A histidine stood out midway along the main helix of this site, with acidic residues toward one end and a largely nonpolar stretch toward the other. The target was a Burkholderiales ATPase with chaperone activity, possibly just one domain of it.

Target: MYDHNQTLVPDSFLALYTRNSRPTLERRELEARYEACEDLALHVAELCRNRQQGVDDAPEALHHCYDGLIAPPLSTPRPEAVWVVRRVAELLEWPVPGWVDSAGE

Starting antibody Fv: VH: EVQLVESGGVLVKPGGSLKLSCAASGFPVKDFAMSWVRQTPEKRLEWVATIFPRNDTSYYTDDVKGRFTVSRDNARNNLFLQMSHLRSEDTGIYYCSRSGGIFDSSFWGRGTTLTVSS VL: DIQMTQSPTSLSVSVGETVTITCRISENTGGDLAWYQQKEGKSPQLLVYAVSKTHDGVPSRFSGSGSGTQYSLKINSLQSEDFGNYYCQHLSFVLLTFGGGTKVEIK

Co-folded model of the target and the binder:
Amino acid sequence: MYDHNQTLVPDSFLALYTRNSRPTLERRELEARYEACEDLALHVAELCRNRQQGVDDAPEALHHCYDGLIAPPLSTPRPEAVWVVRRVAELLEWPVPGWVDSAGE
Amino acid sequence: EVQLVESGGVLVKPGGSLKLSCAASGFPVKDFAMSWVRQTPEKRLEWVATIFPRNDTSYYTDDVKGRFTVSRDNARNNLFLQMSHLRSEDTGIYYCSRSGGIFDSSFWGRGTTLTVSS
Amino acid sequence: DIQMTQSPTSLSVSVGETVTITCRISENTGGDLAWYQQKEGKSPQLLVYAVSKTHDGVPSRFSGSGSGTQYSLKINSLQSEDFGNYYCQHLSFVLLTFGGGTKVEIK
């Protein structure tokens, strides 16, 4: 019998909490963190669209997004902040700037 | 038509607790980011809290973290603000609003007045 | 935290005058900015969103502008129904910050 309370978490987010092929969070917490990050990404993408930002704005806009995520009061863990930035770029069909790959380190 | 109606504001002593309600109609609260904003006696507007759709992820201004909890009942289409350890600085008119998508009309309730005084 | 400075704190003006209200934010966050009008005894009403987009039903005499750290609301040829309080609001992610308000009184 299928339990309908499970959230479908994409592999890119699962990877943040997988070590030696094992999850590092309980499933319920993993799902909660994923949904918070997805909600943030959807919100930021809408703000960028409202400001009519395009591909030429992407490096600055995505850097502002990252800086806001890791700073108080949000204090988002760096791997999640990188995930959100990539998700925003995906939602807007923007290329991911090269700095994103090194920011999660 | 979209309406937001706040209720539950009363006189409360410092250190007290109170729950404010916001009844929404004309849209499902589950689909929108919803906010509480308060207006001080000096007429300043202060953001209090926002609850996001999907899993009820919530964000708070620093002054209220640990004291206030925003929540909603999607089935009854209500938004709530649970407040504890109230201070005189929490005195004001509390509005609920539909925040997020600016392309939708911004909607504010009529407000409910909280007074925190000895 | 984002600090907002709204000026002037109050204005006393005649009908037909042009009014400019300014809002300065402490740093460029790439966030969005909106303007609200609040008449006595009423809740705030949206005038301008996305810096310069006029909300439906708002008269064309209202316009918003600005970028970076400085933004303005302009009221051309102010009408008697325009008196009240005006607030800027900065939206950065989930965080909302309001300016201190500007009271506009008819002389």
């Amino acid at each position: 019998m299928y339990d309908h309370n499970q959230t479908l978490v994409p592999d890119s987010f699962l990877a943040l909490y997988t070590r030696n092929s094992r999850p590092t969070l309980e499933r319920r917490e993993l799902e909660a963190r994923y949904e918070a990050c997805e909600d943030l990404a959807l919100h930021v993408a809408e703000l960028c669209r409202n400001r009519q930002q395009g591909v030429d704005d992407a490096p600055e806009a995505l850097h502002h997004c990252y800086d806001g995520l890791i700073a108080p009061p949000l204090s988002t863990p760096r791997p999640e902040a990188v995930w959100v930035v990539r998700r925003v770029a995906e939602l807007l069909e923007w290329p991911v700037p090269g700095w994103v790959d090194s920011a999660g380190e | 038509e979209v309406q937001l109606v706040e209720s539950g504001g009363v006189l409360v002593k410092p250190g007290g607790s109170l729950k404010l309600s916001c009844a929404a109609s004309g849209f499902p609260v589950k689909d929108f980011a919803m906010s509480w904003v308060r207006q001080t006696p000096e007429k300043r507007l202060e953001w209090v809290a926002t609850i996001f759709p999907r899993n009820d992820t919530s964000y708070y201004t620093d002054d209220v973290k640990g004291r206030f909890t925003v929540s909603r009942d999607n089935a009854r289409n209500n938004l709530f603000l649970q407040m504890s350890h109230l201070r005189s600085e929490d005195t004001g008119i509390y509005y609920c609003s539909r925040s997020g998508g600016i392309f939708d009309s911004s909607f504010w309730g009529r407000g409910t007045t909280l007074t925190v005084s000895s | 935290d984002i600090q907002m400075t709204q000026s002037p704190t109050s204005l006393s003006v005649s009908v037909g005058e042009t009014v400019t209200i300014t809002c300065r934010i402490s740093e460029n966050t790439g966030g969005d900015l909106a303007w609200y009008q609040q008449k006595e005894g009423k809740s705030p009403q949206l005038l301008v969103y996305a810096v310069s987009k006029t909300h439906d039903g708002v008269p064309s005499r209202f316009s918003g502008s600005g970028s970076g750290t400085q933004y303005s609301l302009k009221i051309n040829s102010l009408q008697s129904e325009d008196f009240g309080n005006y607030y800027c609001q900065h939206l950065s992610f989930v965080l909302l910050t309001f300016g201190g308000g500007t009271k506009v009184e008819i002389k």

All structures and outcomes here were computed, and none was measured. Numbering runs sequentially along each chain. Each round modified the incumbent, the best design so far, beginning with an Fv that the modelling could not place reliably.

## Round 1: light 30

Predicted binding for light G30->F was far stronger than for the starting design. Glycine offered no side chain, whereas the phenylalanine lay against target C48, A61 and H64, probably anchoring CDR-L1 through buried nonpolar surface. This became the incumbent.

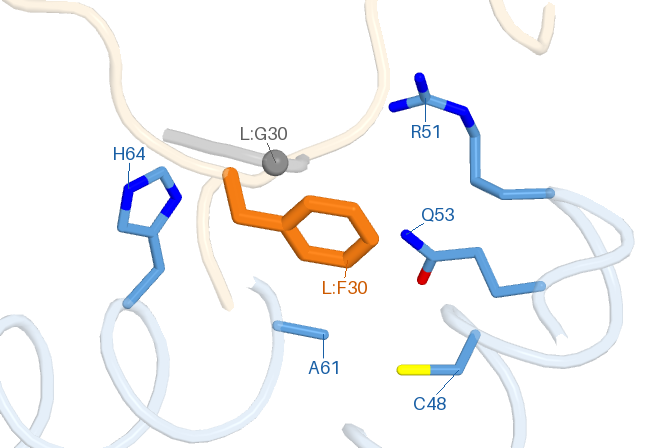
Light G30->F near target C48, A61 and H64, with the old side chain gray, the new one orange and target residues blue. Only one of the repeated predictions is pictured each time, with dashes for its possible hydrogen bonds; the text counts only contacts that most of the models share.

## Round 2: heavy 101

Heavy G101->W was predicted to be detrimental to binding. The glycine backbone in CDR-H3 had hydrogen-bonded to target H43 and N50. Tryptophan leaned on H43 but lost those bonds, suggesting that its bulk prevented the loop's close approach.

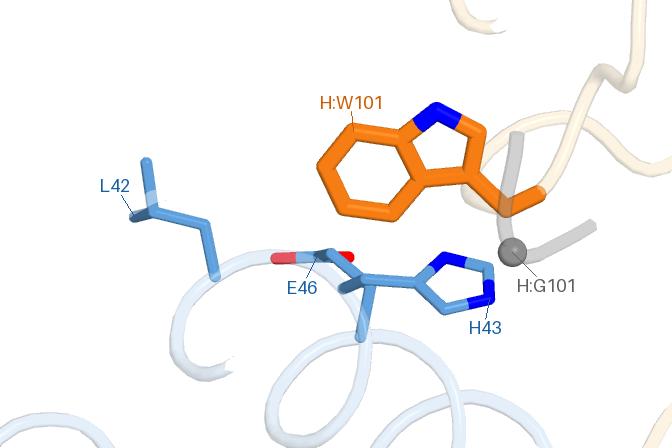
Heavy G101->W beside target L42, H43 and E46.

## Round 3: light 30

The modelled outcome of light F30->T was a loss. Threonine only grazed target Q53, A61 and H64 and gave up C48. It was presumably too short and polar to replace the ring.

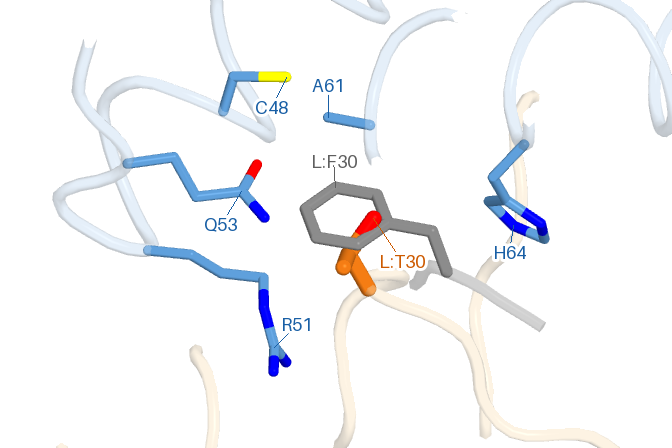
Light F30->T near target C48, Q53, A61 and H64.

## Round 4: heavy 52 and 100

For heavy F52->A with heavy G100->Q, we expected binding about on par with the incumbent's. In CDR-H2, F52 had covered target D39, L40 and H43, while alanine just brushed D39. Glutamine lost the glycine's faint contact with target H43 and E46. New contacts elsewhere, including heavy I102 with target H43, may have compensated. Neither substitution was kept.

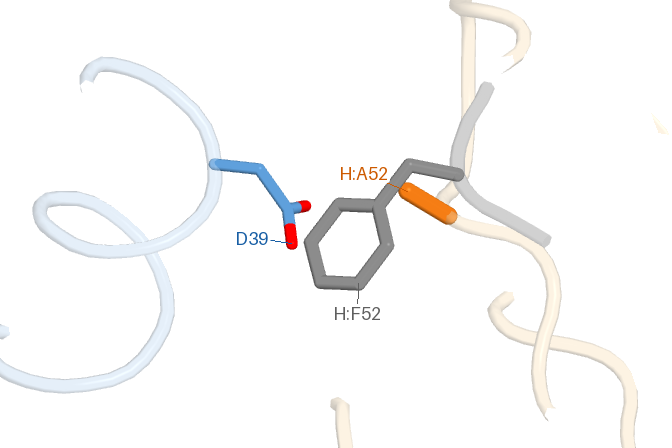
Heavy F52->A near target D39, with the old binder laid onto the new pose.

## Round 5: heavy 52 and light 95

Heavy F52->Y with light L95->D severely compromised predicted affinity, leaving no dependable model of the complex. Light L95, in CDR-L3, had rested against target P73, a poor partner for a carboxylate. Tyrosine's hydroxyl might also have crowded target D39, L40 or H43, but the effects could not be separated.

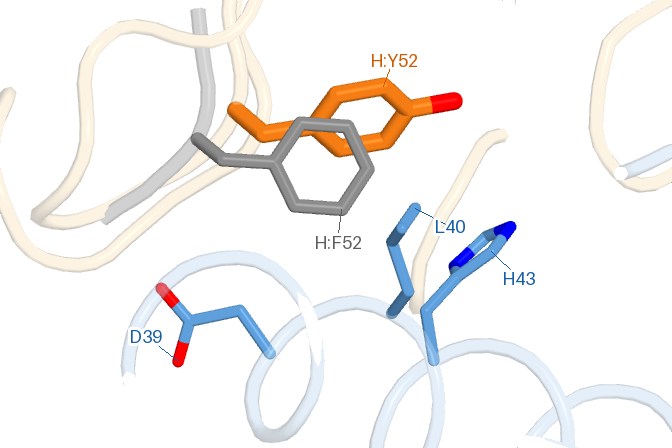
Heavy F52->Y by target D39, L40 and H43.

## Round 6: light 29 and 32

The variant with light T29->F and light D32->F was predicted to bind far less tightly than the incumbent. T29 had skimmed target H64, and D32 had sat against target L47 and R51. Two extra rings may have overfilled CDR-L1, although without a credible pose neither could be singled out.

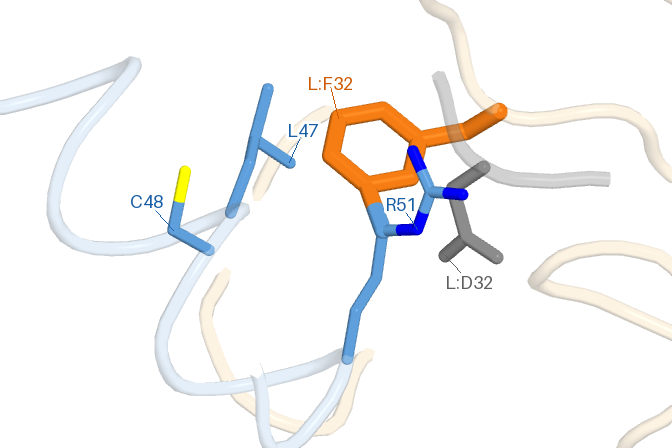
Light D32->F near target L47, C48 and R51.

## Round 7: heavy 59

Computed binding strength for heavy Y59->S was lower than for the incumbent. This CDR-H2 tyrosine had reached target L74, while serine made no lasting contact. The pose shifted and heavy R54 lost its salt bridge to target E35, so the ring probably helped orient the heavy chain.

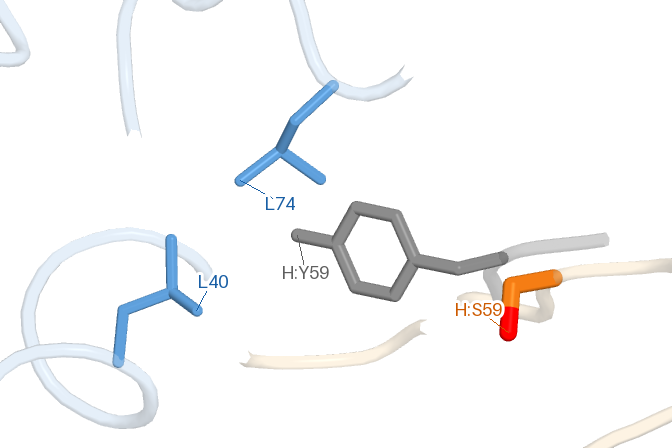
Heavy Y59->S near target L40 and L74.

## Round 8: heavy 59

Heavy Y59->E was predicted to be highly detrimental, and the Fv could no longer be placed with confidence. Like serine, glutamate removed the ring beside target L74. It also brought charge toward a nonpolar surface, plausibly explaining the larger loss.

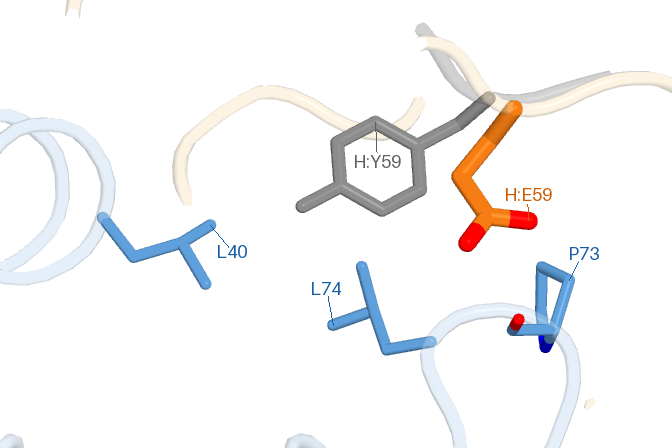
Heavy Y59->E near target L40, P73 and L74, with the variant laid onto the earlier pose.

## Round 9: heavy 102 and light 32

The modelled outcome of heavy I102->A with light D32->L was an improvement. Leucine kept the aspartate's contacts with target L47 and R51 and added N50, and a nonpolar side chain plausibly suited L47 better. Heavy 102 remained peripheral, though neighboring F103 gained target H43, while heavy R54 lost its bonds to target E35 and D39. Credit could not be divided, and both substitutions entered the incumbent.

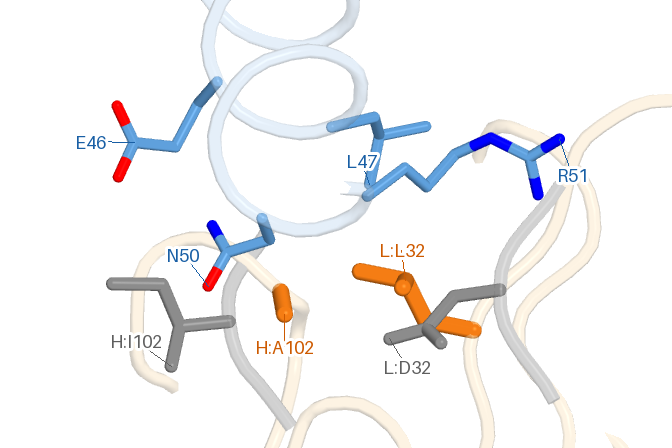
Light D32->L and heavy I102->A around target E46, L47, N50 and R51.

## Round 10: light 92

For light S92->Y, we expected weaker binding than the incumbent's. This CDR-L3 serine had no persistent target contact, and tyrosine merely grazed target G68. The contacts did not explain the loss, and serine stayed.

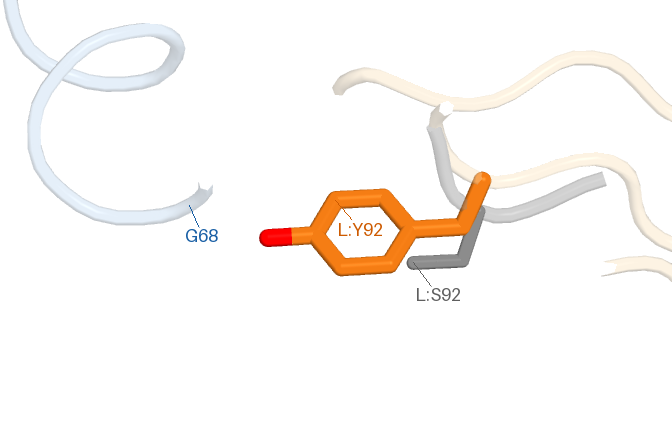
Light S92->Y near target G68.

## Round 11: light 30 and 91

Light F30->L with light L91->I sharply compromised predicted affinity. F30, by then lying over target V44, L47 and C48, gave way to a leucine against C48, R51 and C65. Isoleucine also loosened light 91's hold on target L47. Uncovering L47 from both positions may have been the cost, though neither change was tested alone.

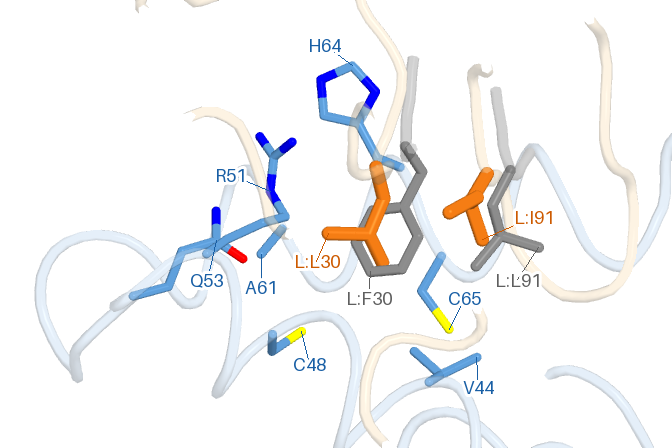
Light F30->L and L91->I, with target V44, C48, R51, H64 and C65 among the residues drawn.

## Round 12: heavy 55

The heavy N55->S variant was predicted to bind more tightly than the incumbent. Asparagine had touched only target E35. Serine added A36 and hydrogen-bonded to D39, including through backbone, while heavy R54 regained its bonds to target E35 and D39. The smaller side chain apparently let CDR-H2 settle against the acidic patch. It was carried forward.

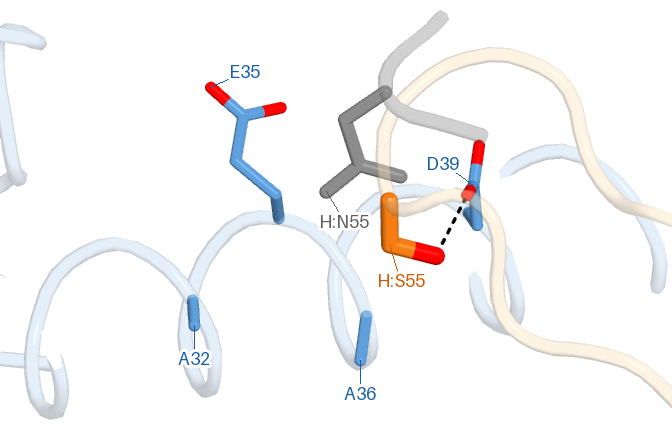
Heavy N55->S beside target E35, A36 and D39.

## Round 13: heavy 52

Predicted binding for heavy F52->K was far below the incumbent's, with no trustworthy pose. The ring had lain across target D39 and H43, and nearby acidity did not make lysine a substitute. Since alanine had been tolerated in a pair, the trouble may have been burying a charge more than losing the ring.

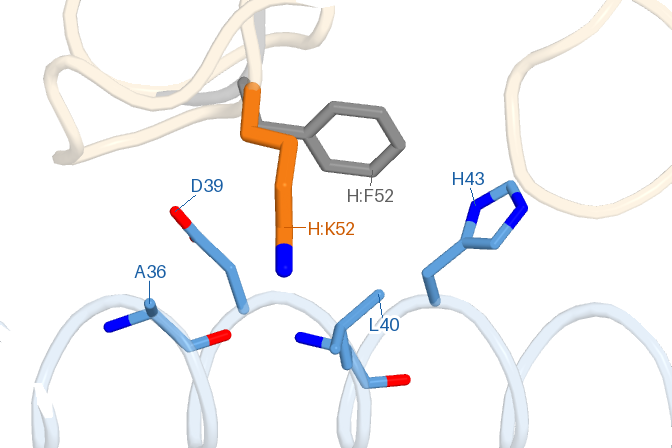
Heavy F52->K near target A36, D39, L40 and H43, with the variant laid onto the earlier pose.

## Round 14: light 32

Light L32->P was predicted to be strongly detrimental. Proline held on to target L47 but let go of N50 and R51, and heavy F103 lost target E46 and L47. Its short reach and rigid backbone probably disturbed the packing where both chains met the helix.

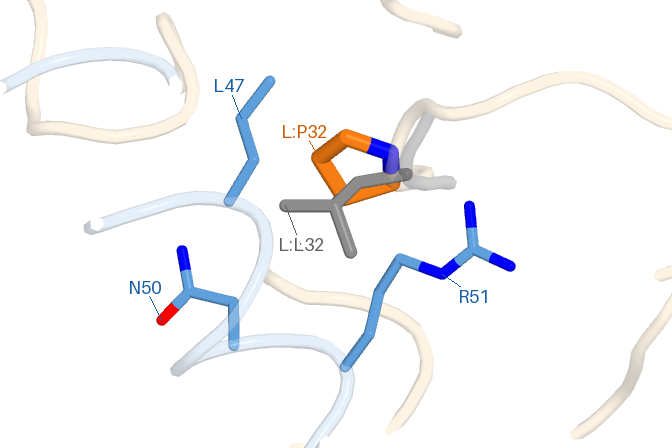
Light L32->P beside target L47, N50 and R51.

## Round 15: heavy 54

The computed outcome of heavy R54->G was a large loss. Arginine had stretched along target E35, E38 and D39, with a salt bridge to E35 and a backbone hydrogen bond to D39. Glycine scarcely reached E35 or D39. Earlier designs had coped without the salt bridge, so lost packing and a floppier loop likely mattered too.

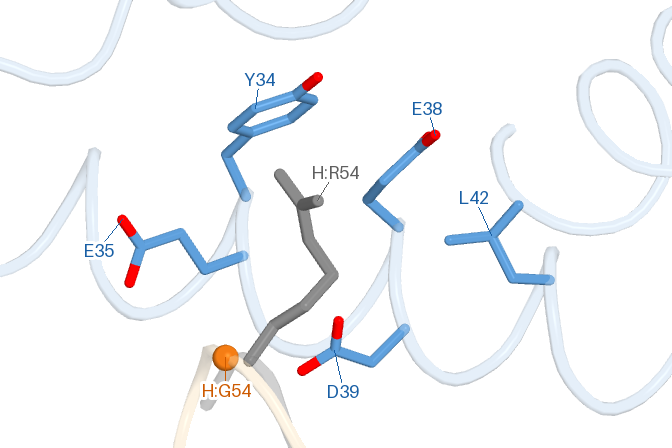
Heavy R54->G near target E35, E38 and D39.

## What the predictions favored

The best design came from round 12 and carried light G30->F, light D32->L, heavy I102->A and heavy N55->S. It had a confidently modelled interface and far better predicted binding than the start.

Final design: VH: EVQLVESGGVLVKPGGSLKLSCAASGFPVKDFAMSWVRQTPEKRLEWVATIFPRSDTSYYTDDVKGRFTVSRDNARNNLFLQMSHLRSEDTGIYYCSRSGGAFDSSFWGRGTTLTVSS VL: DIQMTQSPTSLSVSVGETVTITCRISENTFGLLAWYQQKEGKSPQLLVYAVSKTHDGVPSRFSGSGSGTQYSLKINSLQSEDFGNYYCQHLSFVLLTFGGGTKVEIK

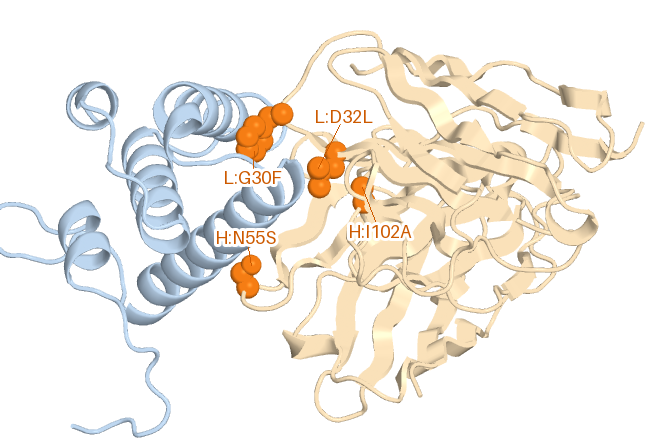
The final complex, with the target pale blue, the binder pale orange and side chains that differ from the start as orange spheres.

The predictions favored nonpolar cover over target V44, L47 and C48, with an aromatic at light 30 and leucines at light 32 and 91. Heavy F103 and light F93, never varied, also lay along this helix. Target E35, E38 and D39 were best met by arginine at heavy 54 and a small hydrogen-bonding residue at heavy 55. Heavy Y59 and light V94 and L95 suited the loop at target P73 and L74.

The changes to avoid were bulk at heavy 101 or light 92, proline at light 32, lysine at heavy 52, small or acidic residues at heavy 59, and shrinking light F30 or heavy R54.